Reshaping a helical minibinder against a single-stranded DNA-binding protein

The surface under this binder was a spread of beta strands, with hydrophobic side chains, several alanines and a scattering of polar groups. It belonged to the single-stranded DNA-binding protein from Bacteroidota, and the 75-residue minibinder laid two helices across it. Every structure and binding effect here was predicted by computer rather than measured.

Target sequence: MNITGRLTRDAEVRTTSQQKQVVNFSVAINDSYRNKQGERIEQTTYFDCSYWITPNVAKILTKGSLVELSGRVTARAWTGNDGEAHAGLNFHTSQIKLHGGSRRTETVQATTGTSYKKTEDDLPF

Starting binder: SSEFEEFFRETLRLFDELRERMERRAREAGGGDREQALRLVAAIAKERAFTARVMRRQQRRMEEERRRLREERHQ

A model of the two together, with the target as the first chain:
Amino acid sequence: MNITGRLTRDAEVRTTSQQKQVVNFSVAINDSYRNKQGERIEQTTYFDCSYWITPNVAKILTKGSLVELSGRVTARAWTGNDGEAHAGLNFHTSQIKLHGGSRRTETVQATTGTSYKKTEDDLPF
Amino acid sequence: SSEFEEFFRETLRLFDELRERMERRAREAGGGDREQALRLVAAIAKERAFTARVMRRQQRRMEEERRRLREERHQ
């Protein structure tokens, strides 16, 4: 199963009591539209994501990063510290695709090169 | 698109399964435990409805983008 969205904050690496490292992050799917009365409605669904394969990926998972995730979704419900009932989605991530890395490469080539950029590389712009 | 549709249906199914499980817990519980389980049922239903709305709009955006790209290729 795949989801695409943006990180709401920098990814966090945590160490469990069993000395295993997990990368935790939250991905938002935002929706903004105007209703029939012309009012702007903003709605956001969040996925609480975990990734257990390597902590190194956390370095490139920053707030606002656009990611495509492969994995498994689950749902849970709980009572918060305030006594309020909540429900939400968890995502157990097996694969992460980060979009935007090629922009940095293009910038470096543009400052040092001439027009070779158009013929030398298969830039995803 | 069929992958997103499958994900959309699976997500709603997970909420439905969770709601049914919590409804069963409420029927078996008494007093404050029943009341809290019913609050959780309501929270699940609210989140399901919200998630379905968001995912349906995402589905429509994906379909519109595919149509636009097809039209550009043929025009």

Each step made a few swaps in the template, meaning the best design so far. Target residues are labelled as such, and all others are the binder's.

The first step combined L18F and R57K. On helix 1, L18 lay against target A75, R76 and A77. On helix 2, R57 formed a salt bridge with target D31 and hydrogen bonds to target Y33 and Q43. Honestly, the mutant looked like a big step backward in the prediction. No reliable pose emerged, so there were no new contacts to read, but phenylalanine may have been too bulky for the leucine's place.

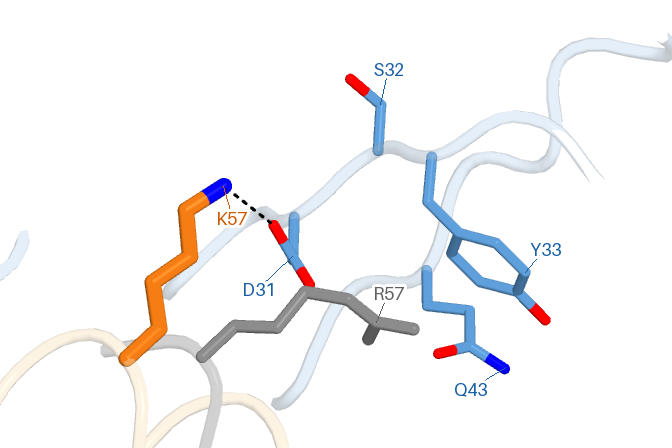
R57K beside target D31, S32, Y33 and Q43, with the old side chain gray, the new one orange and target residues blue. These views use one predicted model apiece and draw its polar contacts as dashes; the discussion ignores those that don't recur across predictions.

Next came E3R and M22Y, at two helix 1 positions with no lasting hold on the target. Computationally, this binder bound comparably to the template, which stayed in place. R3 found no steady partner, while Y22 reached target A77. One extra contact with an alanine apparently counted for little in this pairing.

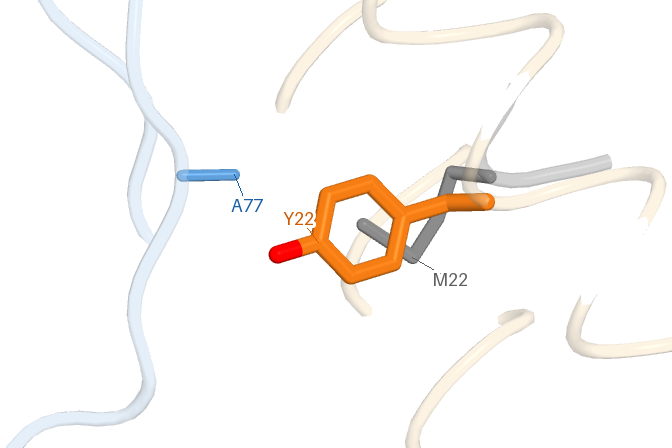
M22Y beside target A77.

R57K was then paired with R61K, changing both arginines that formed salt bridges with target D31. The prediction was that, if tested, it should come out level with the template. K57 still rested against target D31 and K61 only grazed it, with neither forming a bridge. Those bridges seemed dispensable, at least with the positive charges kept, which made L18F the likelier culprit in the first step.

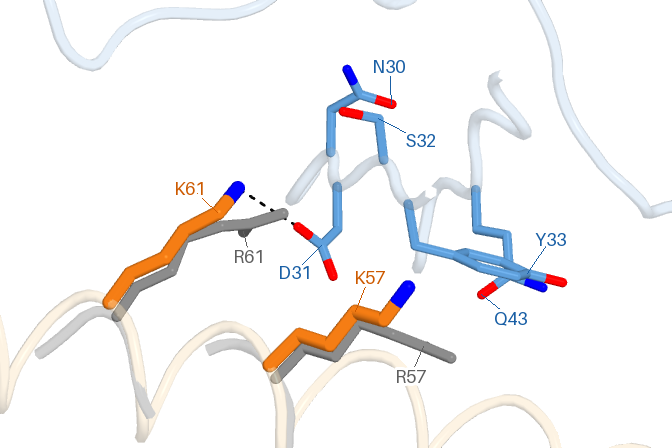
R57K and R61K near target D31, Y33 and Q43.

Another step joined R57K to T51H, replacing a helix 2 threonine that brushed target T45 and L89. Set against the template, this variant was a weaker predicted binder. H51 leaned on target L89, but K57 kept only a faint touch on target Q43, and E10 and Q36 lost their packing against target M1 and T79, respectively. The larger histidine may have disturbed how the helices sat.

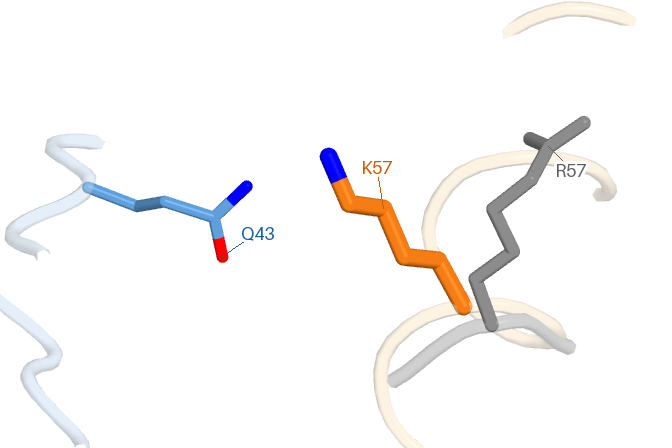
R57K near target Q43, with the old binder laid onto the new pose.

E10L and A43F changed a glutamate resting on target M1 and an alanine tucked against target A85 and H86. The computed verdict: probably a much worse binder. The variant could not be placed on the target with confidence. A phenyl ring plausibly had no room where a methyl group had fitted, though neither swap was tried alone.

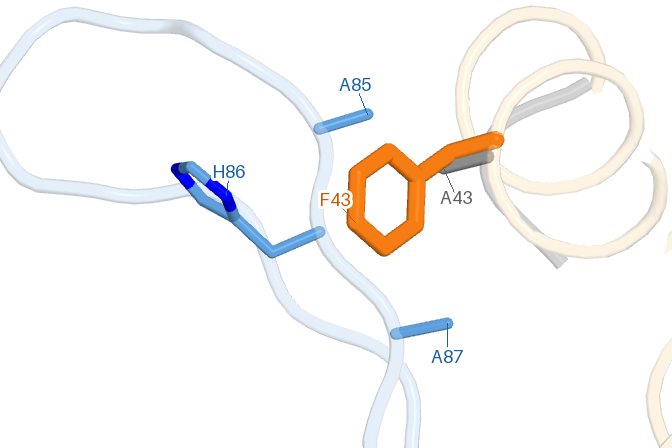
A43F near target A85, H86 and A87, with the variant laid onto the template's pose.

I44M and Q58M both fell on helix 2, where I44 covered target A77 and A87 and Q58 skimmed target I29. With these swaps, binding was expected to decrease relative to the template. M44 kept both alanine contacts and M58 settled onto target I29, so the contacts did not explain the loss.

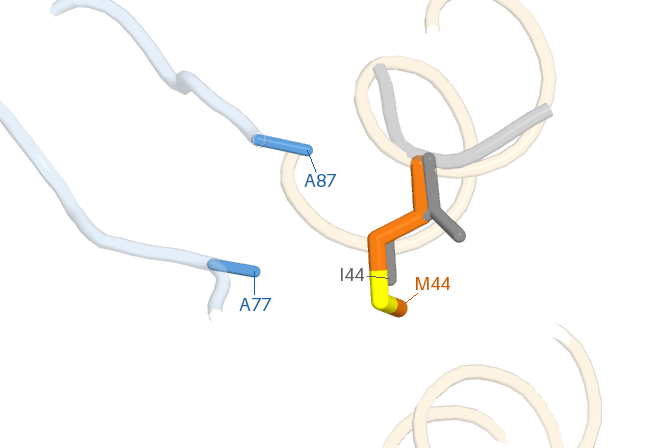
I44M beside target A77 and A87.

On helix 1, E10D shortened the side chain touching target M1, and F15S replaced a ring lying on target A75 and L89. Frankly, the modelled mutant looked like a major setback. D10 still met target M1, but S15 hardly reached either partner, and L14 slipped off target T74. A small polar serine probably could not replace the ring's hydrophobic cover.

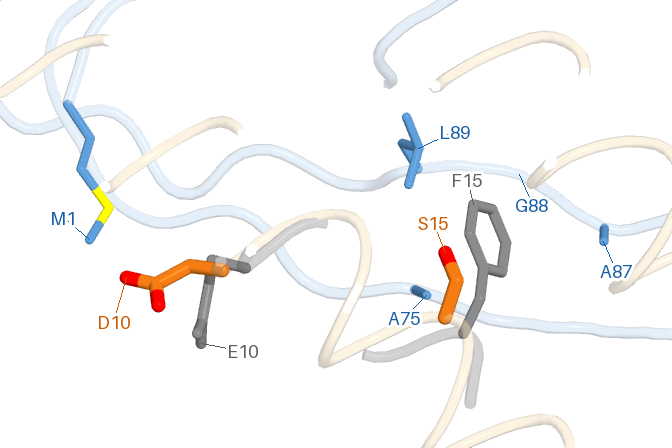
F15S and E10D with target M1, A75 and L89.

E10S, E47L and R53T came together. E10 touched target M1, E47 lay on target A87, and R53 grazed target Y33 and Q43. In the calculation, this binder compared unfavorably with the template. L47 spread over target A87 and G88, while I44 lost target A87. S10 only skimmed target M1, as T53 did target D31. The packing gained may not have repaid the packing lost.

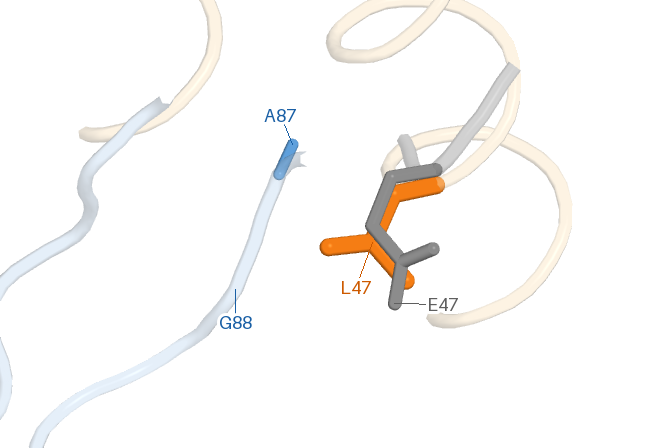
E47L beside target A87 and G88.

The next step made L14F, L40I and R57I. L14 sat on target V73 and T74, L40 on target A77, W78 and A85, and R57 paired with target D31. Put to a test, the variant was expected to finish far behind the template. It had no dependable pose. Added bulk at 14, altered branching at 40 or the lost charge at 57 could each have contributed.

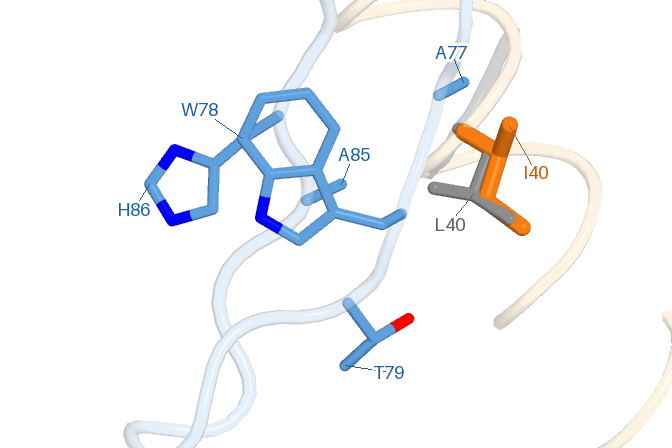
L40I near target A77, W78 and A85, with the variant laid onto the template's pose.

Q36H and R39I altered the early turns of helix 2, where Q36 hydrogen-bonded to target T79 and R39 brushed target G83 and A85. Beside the template, this variant was predicted to be a far weaker binder. H36 made no stable contact, I39 scarcely met target A85, and F50 came off target T45. Glutamine's flexible amide may have provided an anchor that histidine could not reproduce.

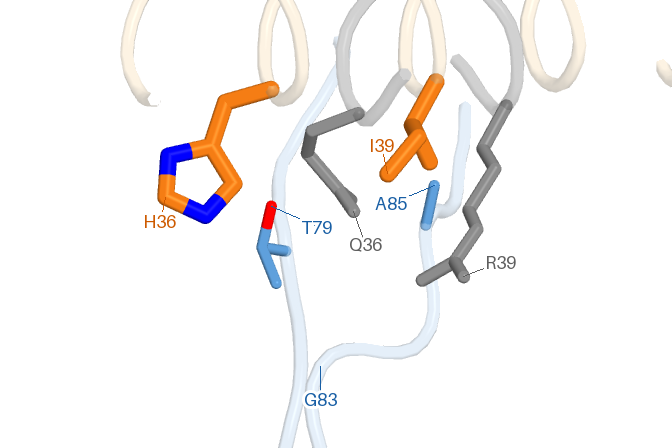
Q36H and R39I with target T79, G83 and A85.

L18F returned alongside R53K and R61E. L18 lay along target A75 to A77, R53 lightly touched target Y33 and Q43, and R61 bridged to target D31. The prediction, in brief: probably a far worse binder. Again no trustworthy pose appeared. Crowding at 18 would fit both steps containing L18F, and E61 may also have repelled target D31.

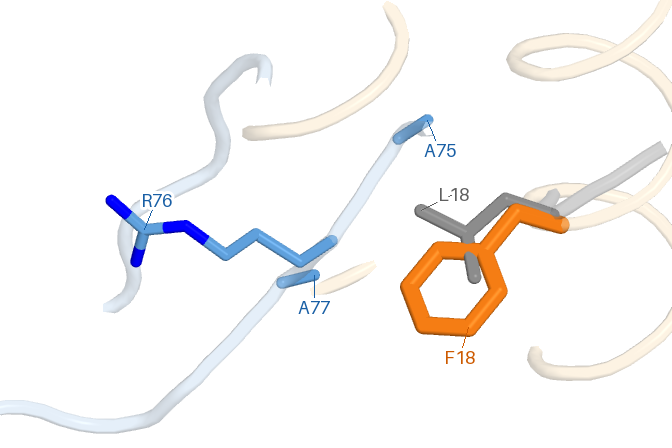
L18F beside target A75, R76 and A77.

L40Y and Q58F put rings in place of the leucine on target A77, W78 and A85 and the glutamine near target I29. With both in place, binding was expected to fall below the template's. Y40 kept those partners and hydrogen-bonded to target T79, while F58 grazed target D31. But the binder shifted: R61 gained target Y33, Q36 lost its packing on target T79, and F50 left target T44 and T45. Making room for the rings seemingly cost contacts elsewhere.

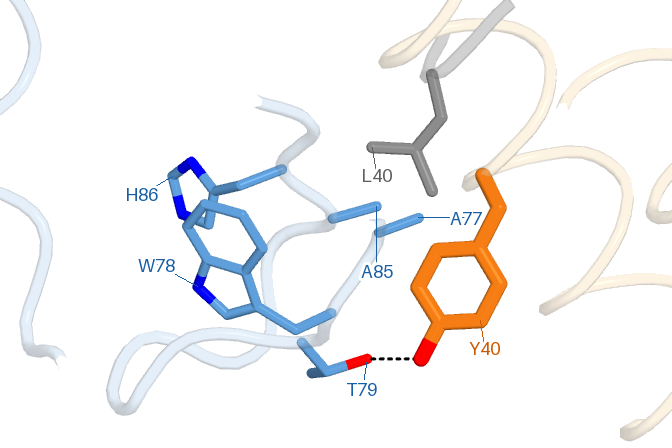
L40Y among target A77, W78, T79 and A85.

Then came L14V, M22Y and I44V. L14 rested on target V73 and T74, M22 had no regular partner, and I44 covered target A77 and A87. Honestly, this mutant looked like a large predicted improvement, and it became the template. V14 kept its partners and added target A75, Y22 reached target A77, and V44 held only target A87. E10 also gained target V73, although E3 now lay near the like-charged target E68. Shorter side chains may have let the helices settle more snugly onto the strands.

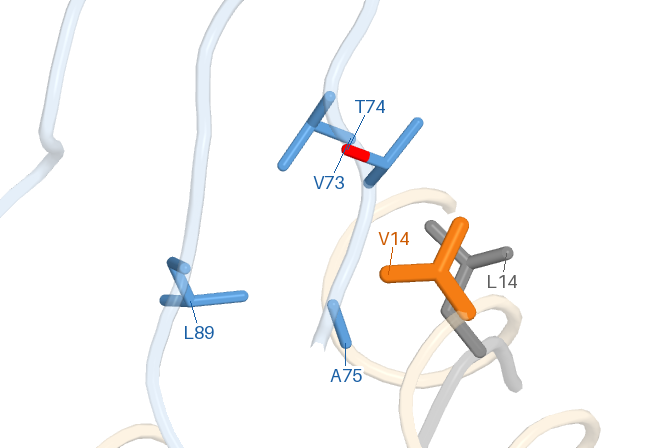
L14V with target V73, T74, A75 and L89.

F7L and T11V followed on helix 1. In the new template, F7 touched target M1, I3, F47, V73 and F91, and T11 touched target L89. Computationally, the binder carrying both bound more favorably, and it took over as the template. L7 retained target M1, I3 and F47, V11 met target F47 as well as L89, and E10 let go of target V73. Trading threonine's hydroxyl for a methyl plausibly suited this oily patch, but leucine's easier fit could also have been responsible.

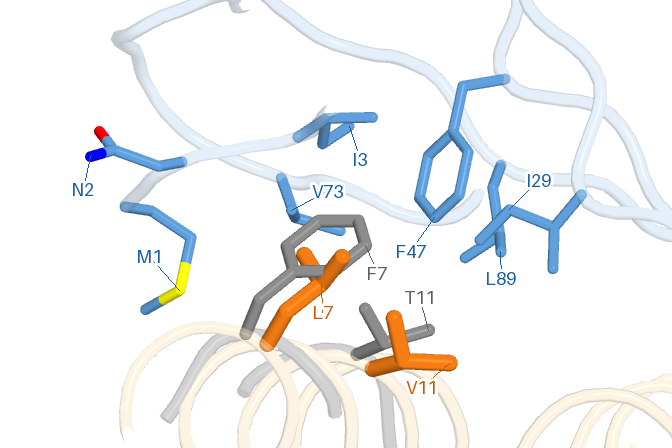
F7L and T11V with target M1, I3, F47, V73 and L89.

V11T, Y22L and V44I restored two original residues and replaced the tyrosine. V11 had been touching target F47 and L89, Y22 target A77, and V44 target A87. In a test, this variant was expected to draw level with the template, which was kept. T11 lost target F47, L22 only brushed target A77, and I44 regained that alanine. The tie hinted that L14V and F7L mattered most in the earlier gains, though opposing effects here could have cancelled.

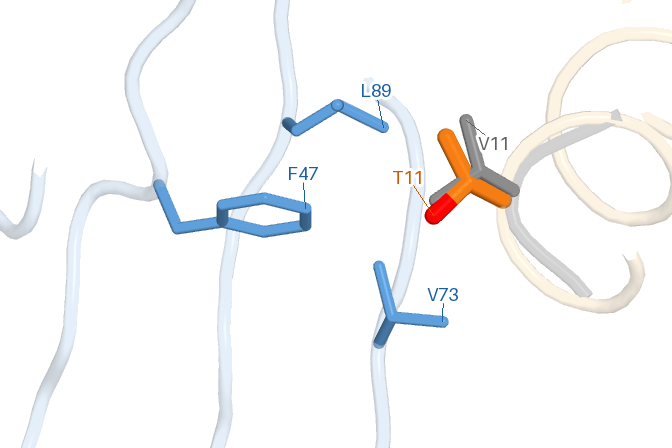
V11T near target F47, V73 and L89.

L7R, F15M and R57N changed the leucine on target M1, I3 and F47, the ring on target A75 and L89, and the arginine on target D31 and Y33. Set against the template, the variant was modelled as a much weaker binder. R7 merely grazed target M1, M15 kept only target L89, and N57 held target D31 by a hydrogen bond instead of a salt bridge. Other contacts rearranged along both helices. A charge facing the hydrophobic patch was a likely part of the cost.

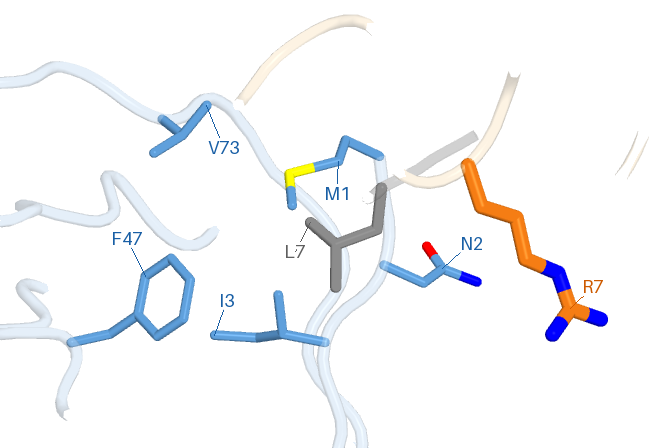
L7R with target M1, I3 and F47.

A43G and T51W replaced the alanine against target A85 and H86 and a threonine that by now hydrogen-bonded to target T45. The computed reading: probably a worse binder. G43 barely reached target A85 and A87, while W51 stretched over target T45, F47 and L89. Among other changes, Q36 lost its hydrogen bond to target T79 and F50 left target T44. As with histidine, bulk at 51 may have unseated other contacts, and glycine may have loosened the helix.

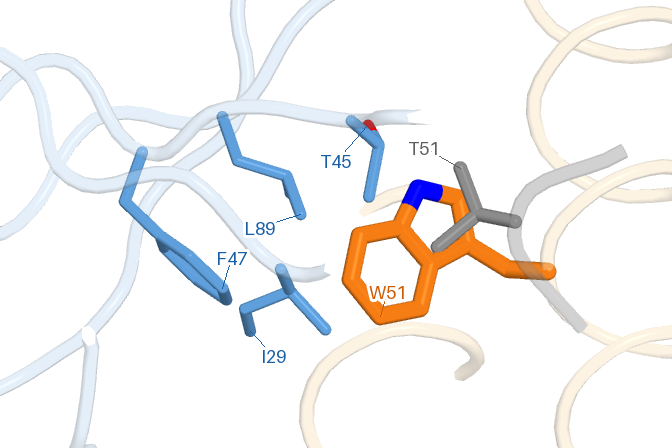
T51W among target I29, T45, F47 and L89.

F15M was also paired with V54P. F15 covered target A75 and L89, and V54 sat among target I29, D31, Q43 and T45. With these swaps, binding was expected to drop sharply from the template's. M15 again lost target A75, P54 kept just a glancing contact with target D31, and V14 left target T74. Proline probably distorted helix 2, on top of any cost of removing the ring.

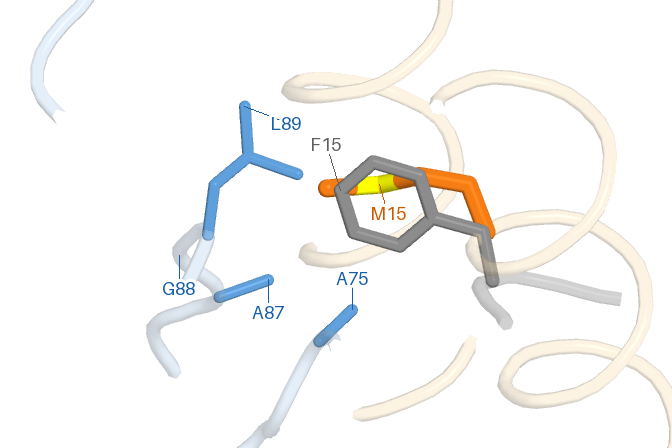
F15M beside target A75, A87, G88 and L89.

The best design overall carried F7L, T11V, L14V, M22Y and I44V. It had a confidently modelled interface and was predicted to bind far better than the starting binder.

Final binder: SSEFEELFREVLRVFDELRERYERRAREAGGGDREQALRLVAAVAKERAFTARVMRRQQRRMEEERRRLREERHQ

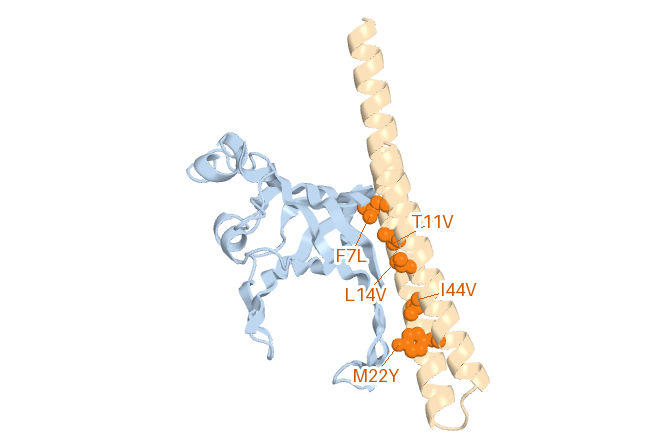
The whole final complex, with the target pale blue, the binder pale orange and side chains that differ from the start as orange spheres.

For this target, the predictions favored a compact hydrophobic face on helix 1: leucine at 7 against target M1, I3 and F47, valine at 14 over target V73 to A75, phenylalanine at 15 on target A75 and L89, and leucine at 18. Positions 11, 22 and 44 tolerated modest changes made together. On helix 2, they favored keeping L40, A43, F50 and V54 for packing, Q36 and T51 for hydrogen bonds to target threonines, and positive charges at 57 and 61 near target D31.

What they disfavored is less certain, since every swap came with company. The likeliest things to avoid were rings at 14, 18, 40, 43 or 51, a charge at 7, loss of the ring at 15, an acid facing target D31, and proline within helix 2. Across these strands, side chains that fitted closely generally fared better in the predictions than larger ones that reached for more.